Designing a nanobody against a molybdopterin synthase sulfur carrier subunit

The target was the sulfur carrier subunit of molybdopterin synthase from Alphaproteobacteria, a small protein that delivers sulfur during molybdenum cofactor synthesis. Its site comprised a largely nonpolar patch of strands and loops, bordered by arginines. All structures and binding effects described here were predicted by computation, and none was measured in the laboratory.

Target sequence: MRIRYFARIREQVGIAQEDVALPQNLSTIGDFVDWLEARGDNFARALADRNAVRVAVDQLHREHDEALDPKALEIALFPPMTGG

Starting nanobody sequence: QVQLVESGGGPVEAGGSLRLSCAASGRTDSIAYMAWFRQAPGKEREFLSVLRWRDGTTSIADSVKGRFTMSRDPAKITVYLQMNGLKPEDTAVYYCAALDYLLELMERHPEMYEDWGQGTQVTVSS

Computed backbone of the complex, before any changes:
């Protein structure tokens, strides 16, 4: 599964993308963000404020309390955007 | 990576027209959007227009609607910005950008774009 990082989150994580194997115990988008946050200090800083982290799964925006599709191919993280 | 090269900028008198071009090369098969932005001195980049590559659908910022038109040549992987009725306030560096991620409402935000041209200066004299 591929993770994409955009804008401020990309800058703070330090990479634009990576391929990962997800743990099987991730039920929601929020669980996935928790797992990412725990991977290191750069991830912890980038993801500390959940109101400042938006998530798209296979190019569809998802809320943190939504279920994570176990067949997802790509997850993107980006900050909130105004208008547009 | 996608390489972008803008051209067609320059000096123009108020009321005049310019056509900007942006040719894409490199890993162009992944392009989802191509867009035009501009940046005047001391200001943030302003969204002007975006084209969704899969179907050629365009969207234009309200501030330039009716004066600016975006189009493409898919064979050359090139987008254009036709600018009519130019005003001194249109003076700026004009940038082309490409995004390889299809997500609605994100395509208008310059911070989402990872591939940028060098910019081309447009200077509109009164």

Residues are numbered sequentially along each chain, without an antibody scheme. The binder engaged through CDR3, with Y101, L103, M106 and M112 covering the patch around target F6, F78 and M81, while D100 and E114 formed salt bridges to target R4 and R10, respectively. Each step applied a script's edits to the working design, the best so far. Edited positions are always the binder's and lie in CDR3 unless otherwise stated.

Judged against the starting design, A32E + L103F + M112F conferred essentially no change in predicted binding. F103 extended its reach to target L60, H61 and M81, and F112 added target A7 and F78, while position 32 in CDR1 stayed off the interface. The loss of a hydrogen bond from binder Y101 to the backbone of target Q59 may have offset these gains. The edits were dropped.

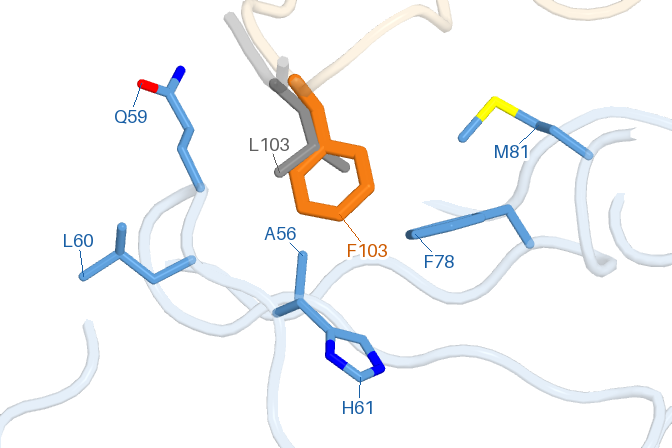
L103F near target A56, Q59, H61 and F78, with the old side chain gray, the new one orange and target residues blue. In every panel, a dashed line is a polar contact in that particular model; a bond that most other predictions lack is treated as absent in the text.

The next variant, D100N + Y101P + L105W, was probably a far worse binder, and no reliable complex emerged. N100 lacked the charge that had paired with target R4, and proline lacked the ring that had lain against target F6, Q59, E74 and A76.

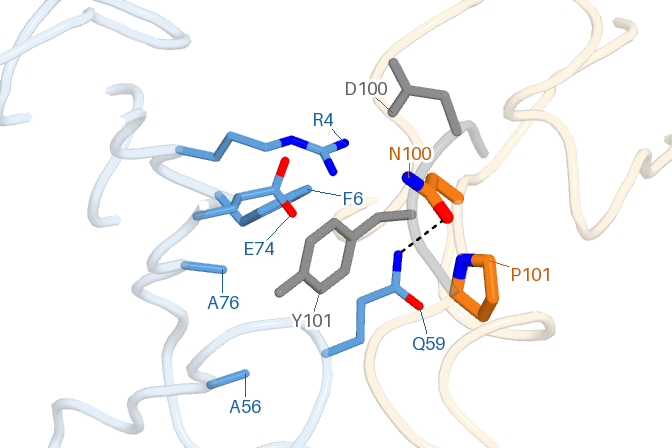
Y101P and D100N with target R4, F6, Q59 and E74.

When the binder received D100G + Y101N + L103R, the predicted outcome was a steep decline. Its placement again became uncertain. Besides removing the same acid and ring, the step put a charge where leucine had met nonpolar target A56 and F78.

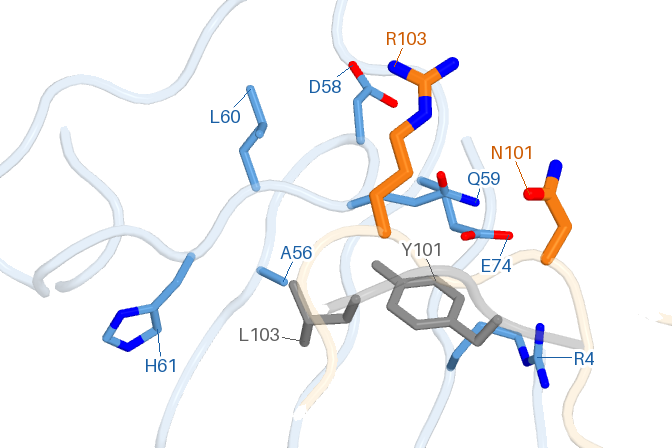
Y101N and L103R, laid onto the earlier design's pose, with target R4, A56, Q59 and E74.

L105E + M106F + E114L was likely an improvement. F106 lay against target F6 and F78 where methionine had met F78 and M81, plausibly a good match of ring to rings. E105 reached target F78 and M81, whereas leucine had only grazed G84. L114 gave up the salt bridge to target R10, and binder Y101 lost its backbone hydrogen bond. Although no single edit could be credited, all three entered the working design.

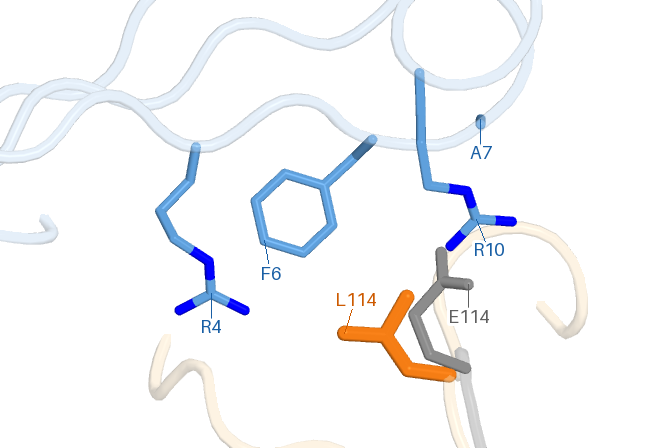
E114L with target R4, F6 and R10.

The binder bearing L102Y + E105Y + E111I was predicted to fall far short of the working design and could not be placed reliably. E105 had touched target F78 and M81, E111 had touched A7, and L102 had only brushed Q59. Those contacts did not explain so large a loss.

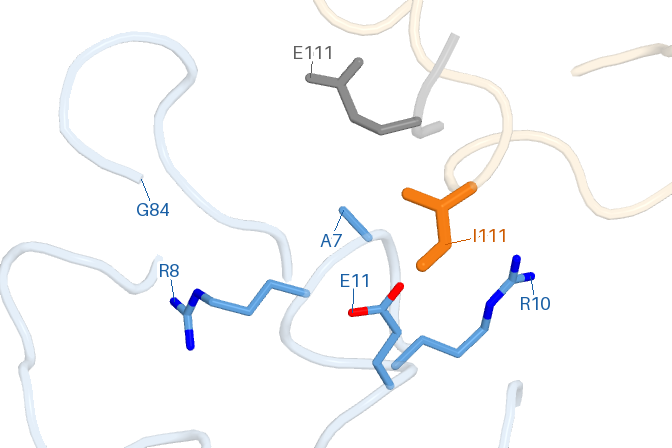
E111I with target A7, R8 and R10.

Relative to the working design, Y33L + L103F + M112F conferred improved predicted binding, and was carried forward. Leucine 103 had by then retained only target F78, whereas F103 also spanned A56, Q59 and H61, apparently filling the space better. F112 kept methionine's partners, target F6, A7, P79 and M81. Position 33 in CDR1 made no lasting contact. The same phenylalanines had brought no gain in the first step, so the background or the accompanying CDR1 edit probably mattered.

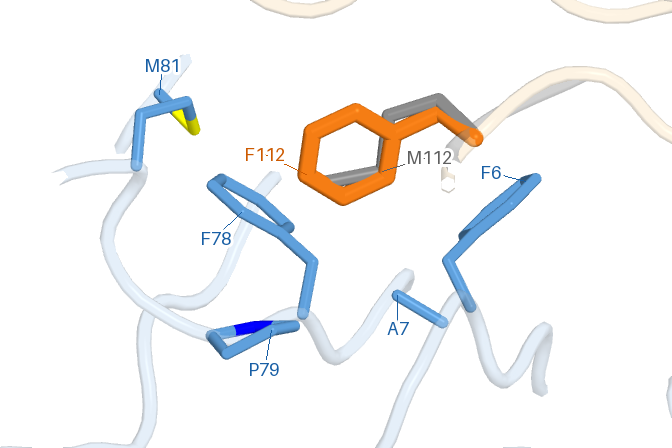
M112F with target F6, A7, P79 and M81.

R54N + L102P + L114D was probably neutral, and was not kept. P102 rested on target Q59, and binder E105 gained a hydrogen bond to target H61, but binder Y101 lost target E74. D114 merely grazed target R4, perhaps being too short for a salt bridge. Position 54 in CDR2 remained outside the interface.

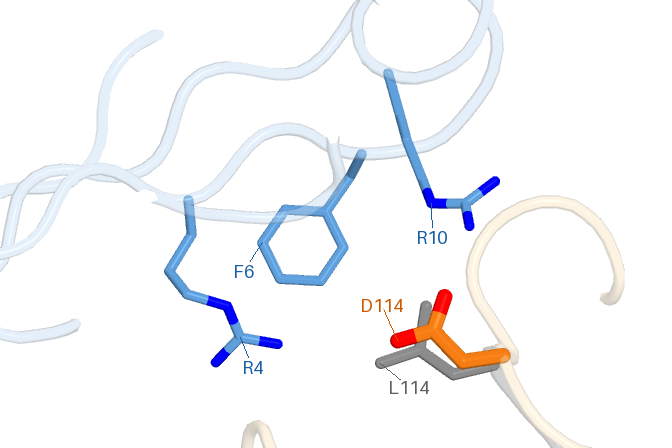
L114D with target R4, F6 and R10.

With T57S + L102D + F106G, predicted binding fell sharply. Position 57 in CDR2 did not engage, and position 102 still only brushed target Q59. Glycine, however, abandoned the packing of F106 on target F6 and F78, and an unfilled space over those rings was the likeliest cause.

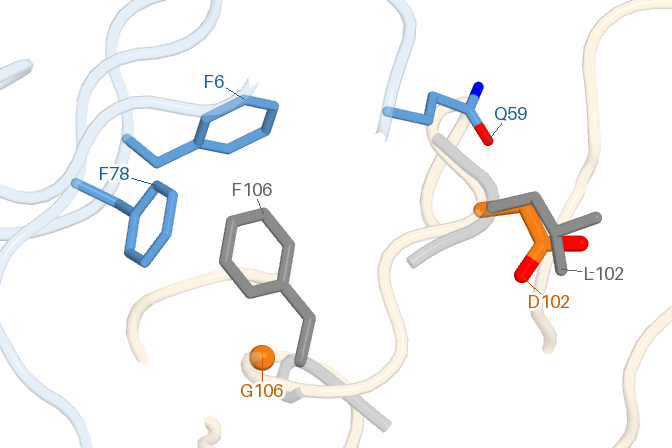
F106G and L102D with target F6, Q59 and F78.

F103S + E105R + F106M was likely a major setback, leaving no dependable model of the complex. Both rings covering target F78 were gone, and a charge was reversed beside target M81. Since methionine had served at 106 in the starting design, the small, polar S103 or the new arginine seemed more suspect.

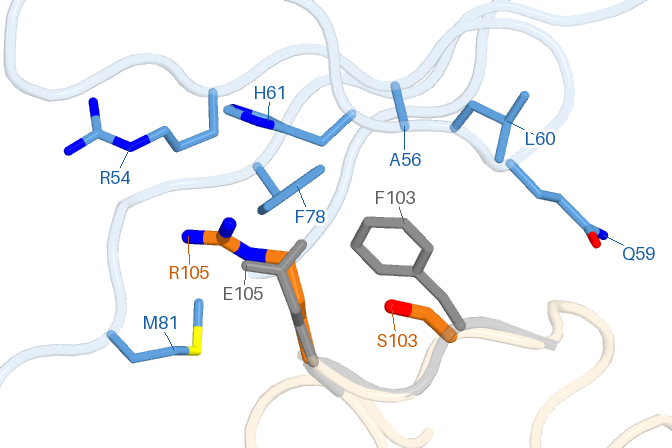
E105R and F103S with target A56, H61, F78 and M81.

The binder carrying L99M + L102K + F106S greatly underperformed the working design in prediction and had no clear docking position. The leucines had scarcely met the target, so the simplest inference was that serine could not replace a ring against target F6 and F78.

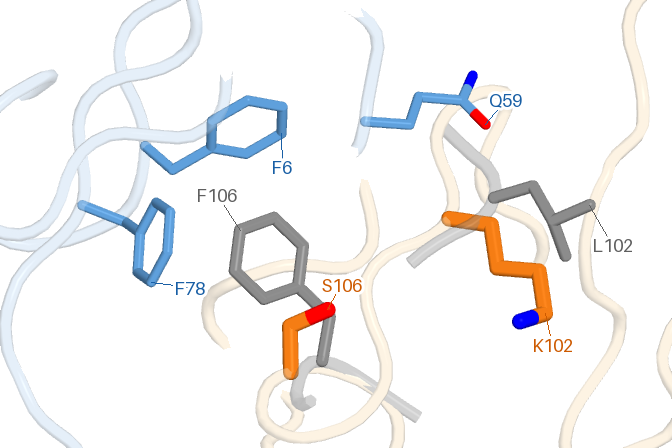
F106S and L102K with target F6, Q59 and F78.

Compared with the working design, L99E + Y101E + L102F conferred greatly diminished predicted binding. No trustworthy complex formed. Glutamate at 101 would have exchanged aromatic packing on target F6 and A76 for a negative charge near target E74, a probable repulsion.

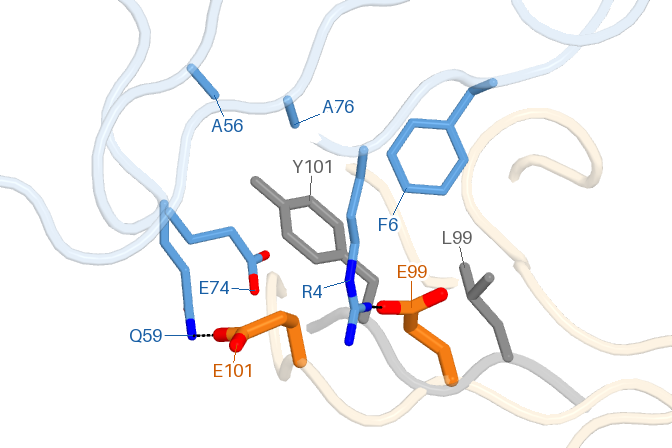
Y101E and L99E with target R4, F6, E74 and A76.

L102F + F103N + L114T probably made a worse binder. N103 kept only a glancing contact with target F78, giving up A56, Q59 and H61, consistent with a need for nonpolar bulk there. F102 gained nothing, and T114 lost leucine's faint contact with the target arginines.

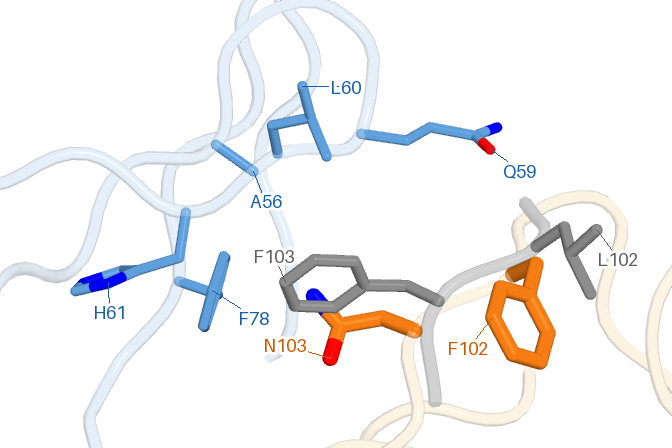
F103N and L102F with target A56, Q59, H61 and F78.

After Y101H + F103Y + L114V, the computed outcome was a large decline, with no settled binding position. Both 101 and 103 remained aromatic, so a ring alone seemed insufficient. Histidine may have been too small and polar over target F6, or the added hydroxyl unwelcome near target A56 and F78.

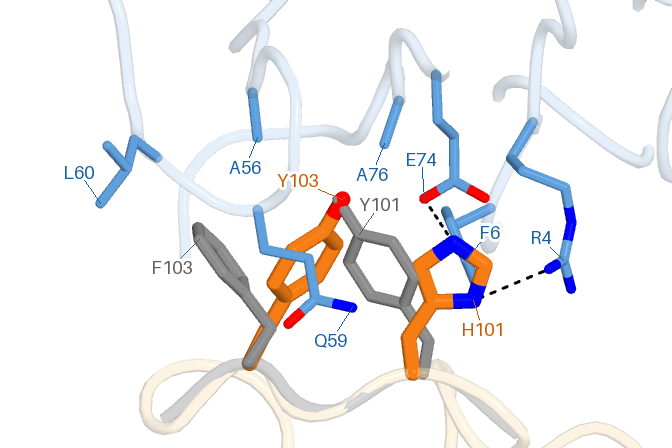
Y101H and F103Y with target F6, A56, Q59 and E74.

L99P + Y101A + F112W was likely a severe setback, and the binder could not be positioned with confidence. Alanine removed the broad contact of Y101, tryptophan may have crowded the space by target F6, A7, P79 and M81, and proline could have distorted the base of CDR3.

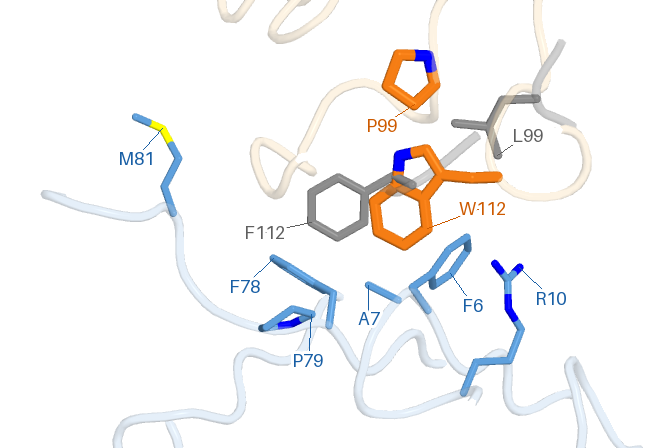
F112W and L99P with target F6, A7, P79 and M81.

The binder with L99N + E105S + E111G was predicted to perform far below the working design, also without a reliable complex. The old side chains had made only modest contacts, with target F6, M81 and A7 respectively. A disturbed loop shape was possible, but the contacts left the result unexplained.

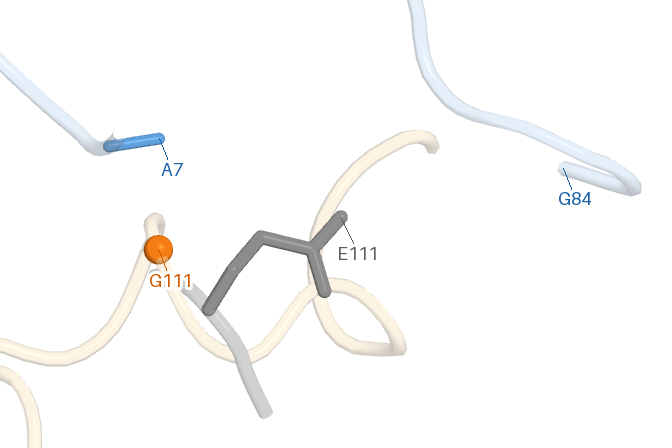
E111G with target A7 and G84.

Against the working design, D100E + Y101F + L102F conferred much weaker predicted binding. F101 retained all of tyrosine's partners and added target R4, while F102 still only skimmed target Q59. The longer E100 lost the salt bridge to R4, suggesting that reach mattered as well as charge, although the missing tyrosine hydroxyl might also have contributed.

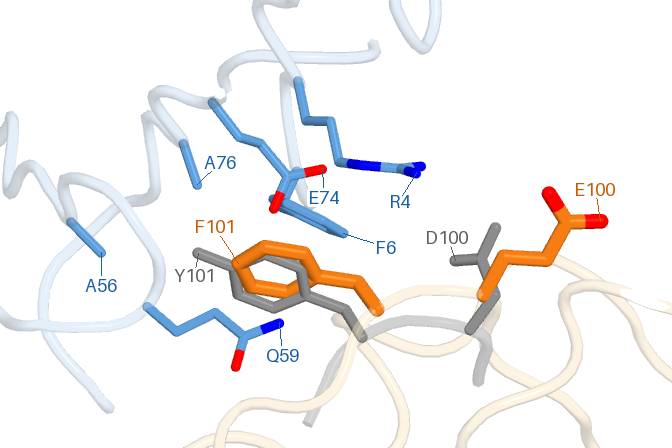
Y101F and D100E with target R4, F6, Q59 and E74.

R52N + E105L + L114E probably gave a better binder, and became the working design. It restored two starting residues. E114 formed salt bridges with both target R4 and R10 and packed on F6, where leucine had hardly engaged. L105 added target H61 to the contact with M81, while position 52 in CDR2 stayed clear. In hindsight, M106F looked the likeliest source of the fourth step's gain.

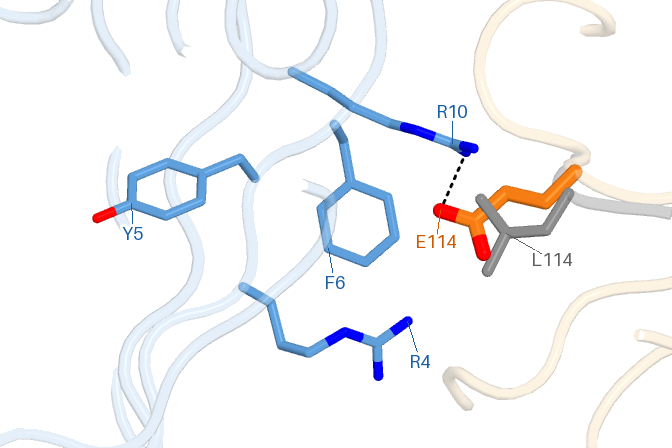
L114E with target R4, F6 and R10.

On introducing Y101D + F103H + F106W, predicted binding declined steeply and the complex became uncertain. The step placed an acid near target E74, a more polar ring by target A56 and F78, and a bulkier one against target F6, F78 and M81. Any of these could have disrupted the packing.

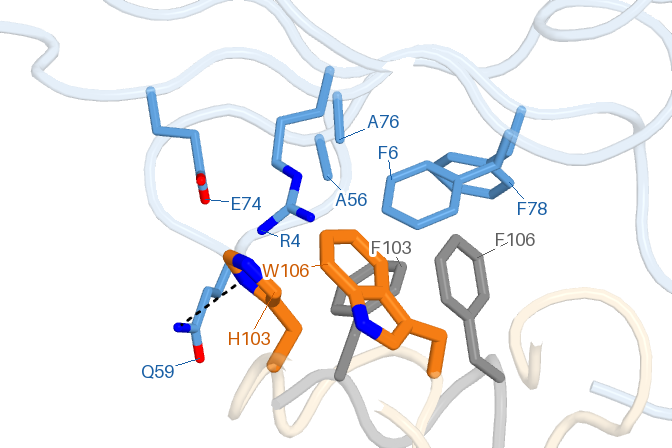
F103H and F106W with target F6, A56, Q59 and F78.

L99Y + F103R + F106V was likely a large setback, with no credible placement. Position 99 had been marginal to the interface, but arginine brought charge to the surface around target A56 and F78, and valine was probably too short to bridge target F6 and F78.

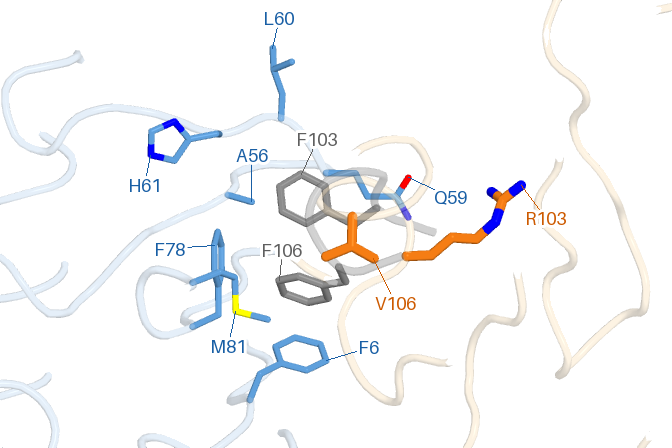
F103R and F106V with target F6, A56, F78 and M81.

The best design overall came from the seventeenth step and differed from the start by Y33L + R52N + L103F + M106F + M112F. It was predicted to bind far better, through a confidently modelled interface.

Final nanobody sequence: QVQLVESGGGPVEAGGSLRLSCAASGRTDSIALMAWFRQAPGKEREFLSVLNWRDGTTSIADSVKGRFTMSRDPAKITVYLQMNGLKPEDTAVYYCAALDYLFELFERHPEFYEDWGQGTQVTVSS

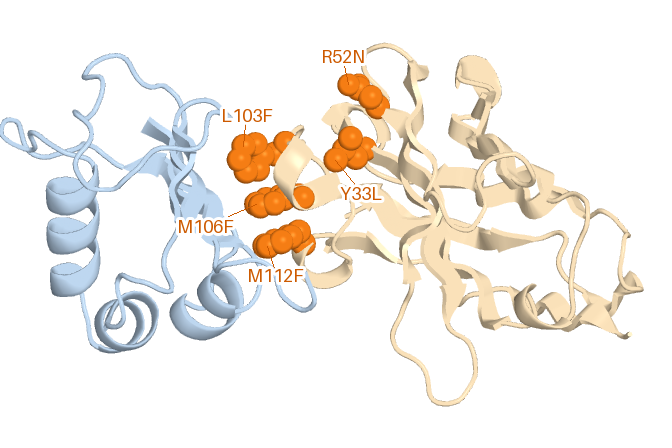
The final complex, with the target pale blue, the binder pale orange and side chains differing from the start as orange spheres.

For this target, the predictions favored an aromatic CDR3 core flanked by acids, although the grouped edits left individual contributions uncertain. Binder Y101 covered target F6, Q59, E74 and A76, while phenylalanines at 103, 106 and 112 covered the surface around target A56, F78, F6 and M81. Aspartate at 100 suited target R4, and glutamate at 114 reached both R4 and R10. At the rim, binder L105 and H109 rested on target M81, and binder E111 hydrogen-bonded to target T82. The predictions argued against small, polar or charged replacements at 103 and 106, and against tryptophan at 106 or 112. Every variant that replaced binder L99, D100 or Y101 was predicted to bind far worse, making those residues the most prudent to preserve.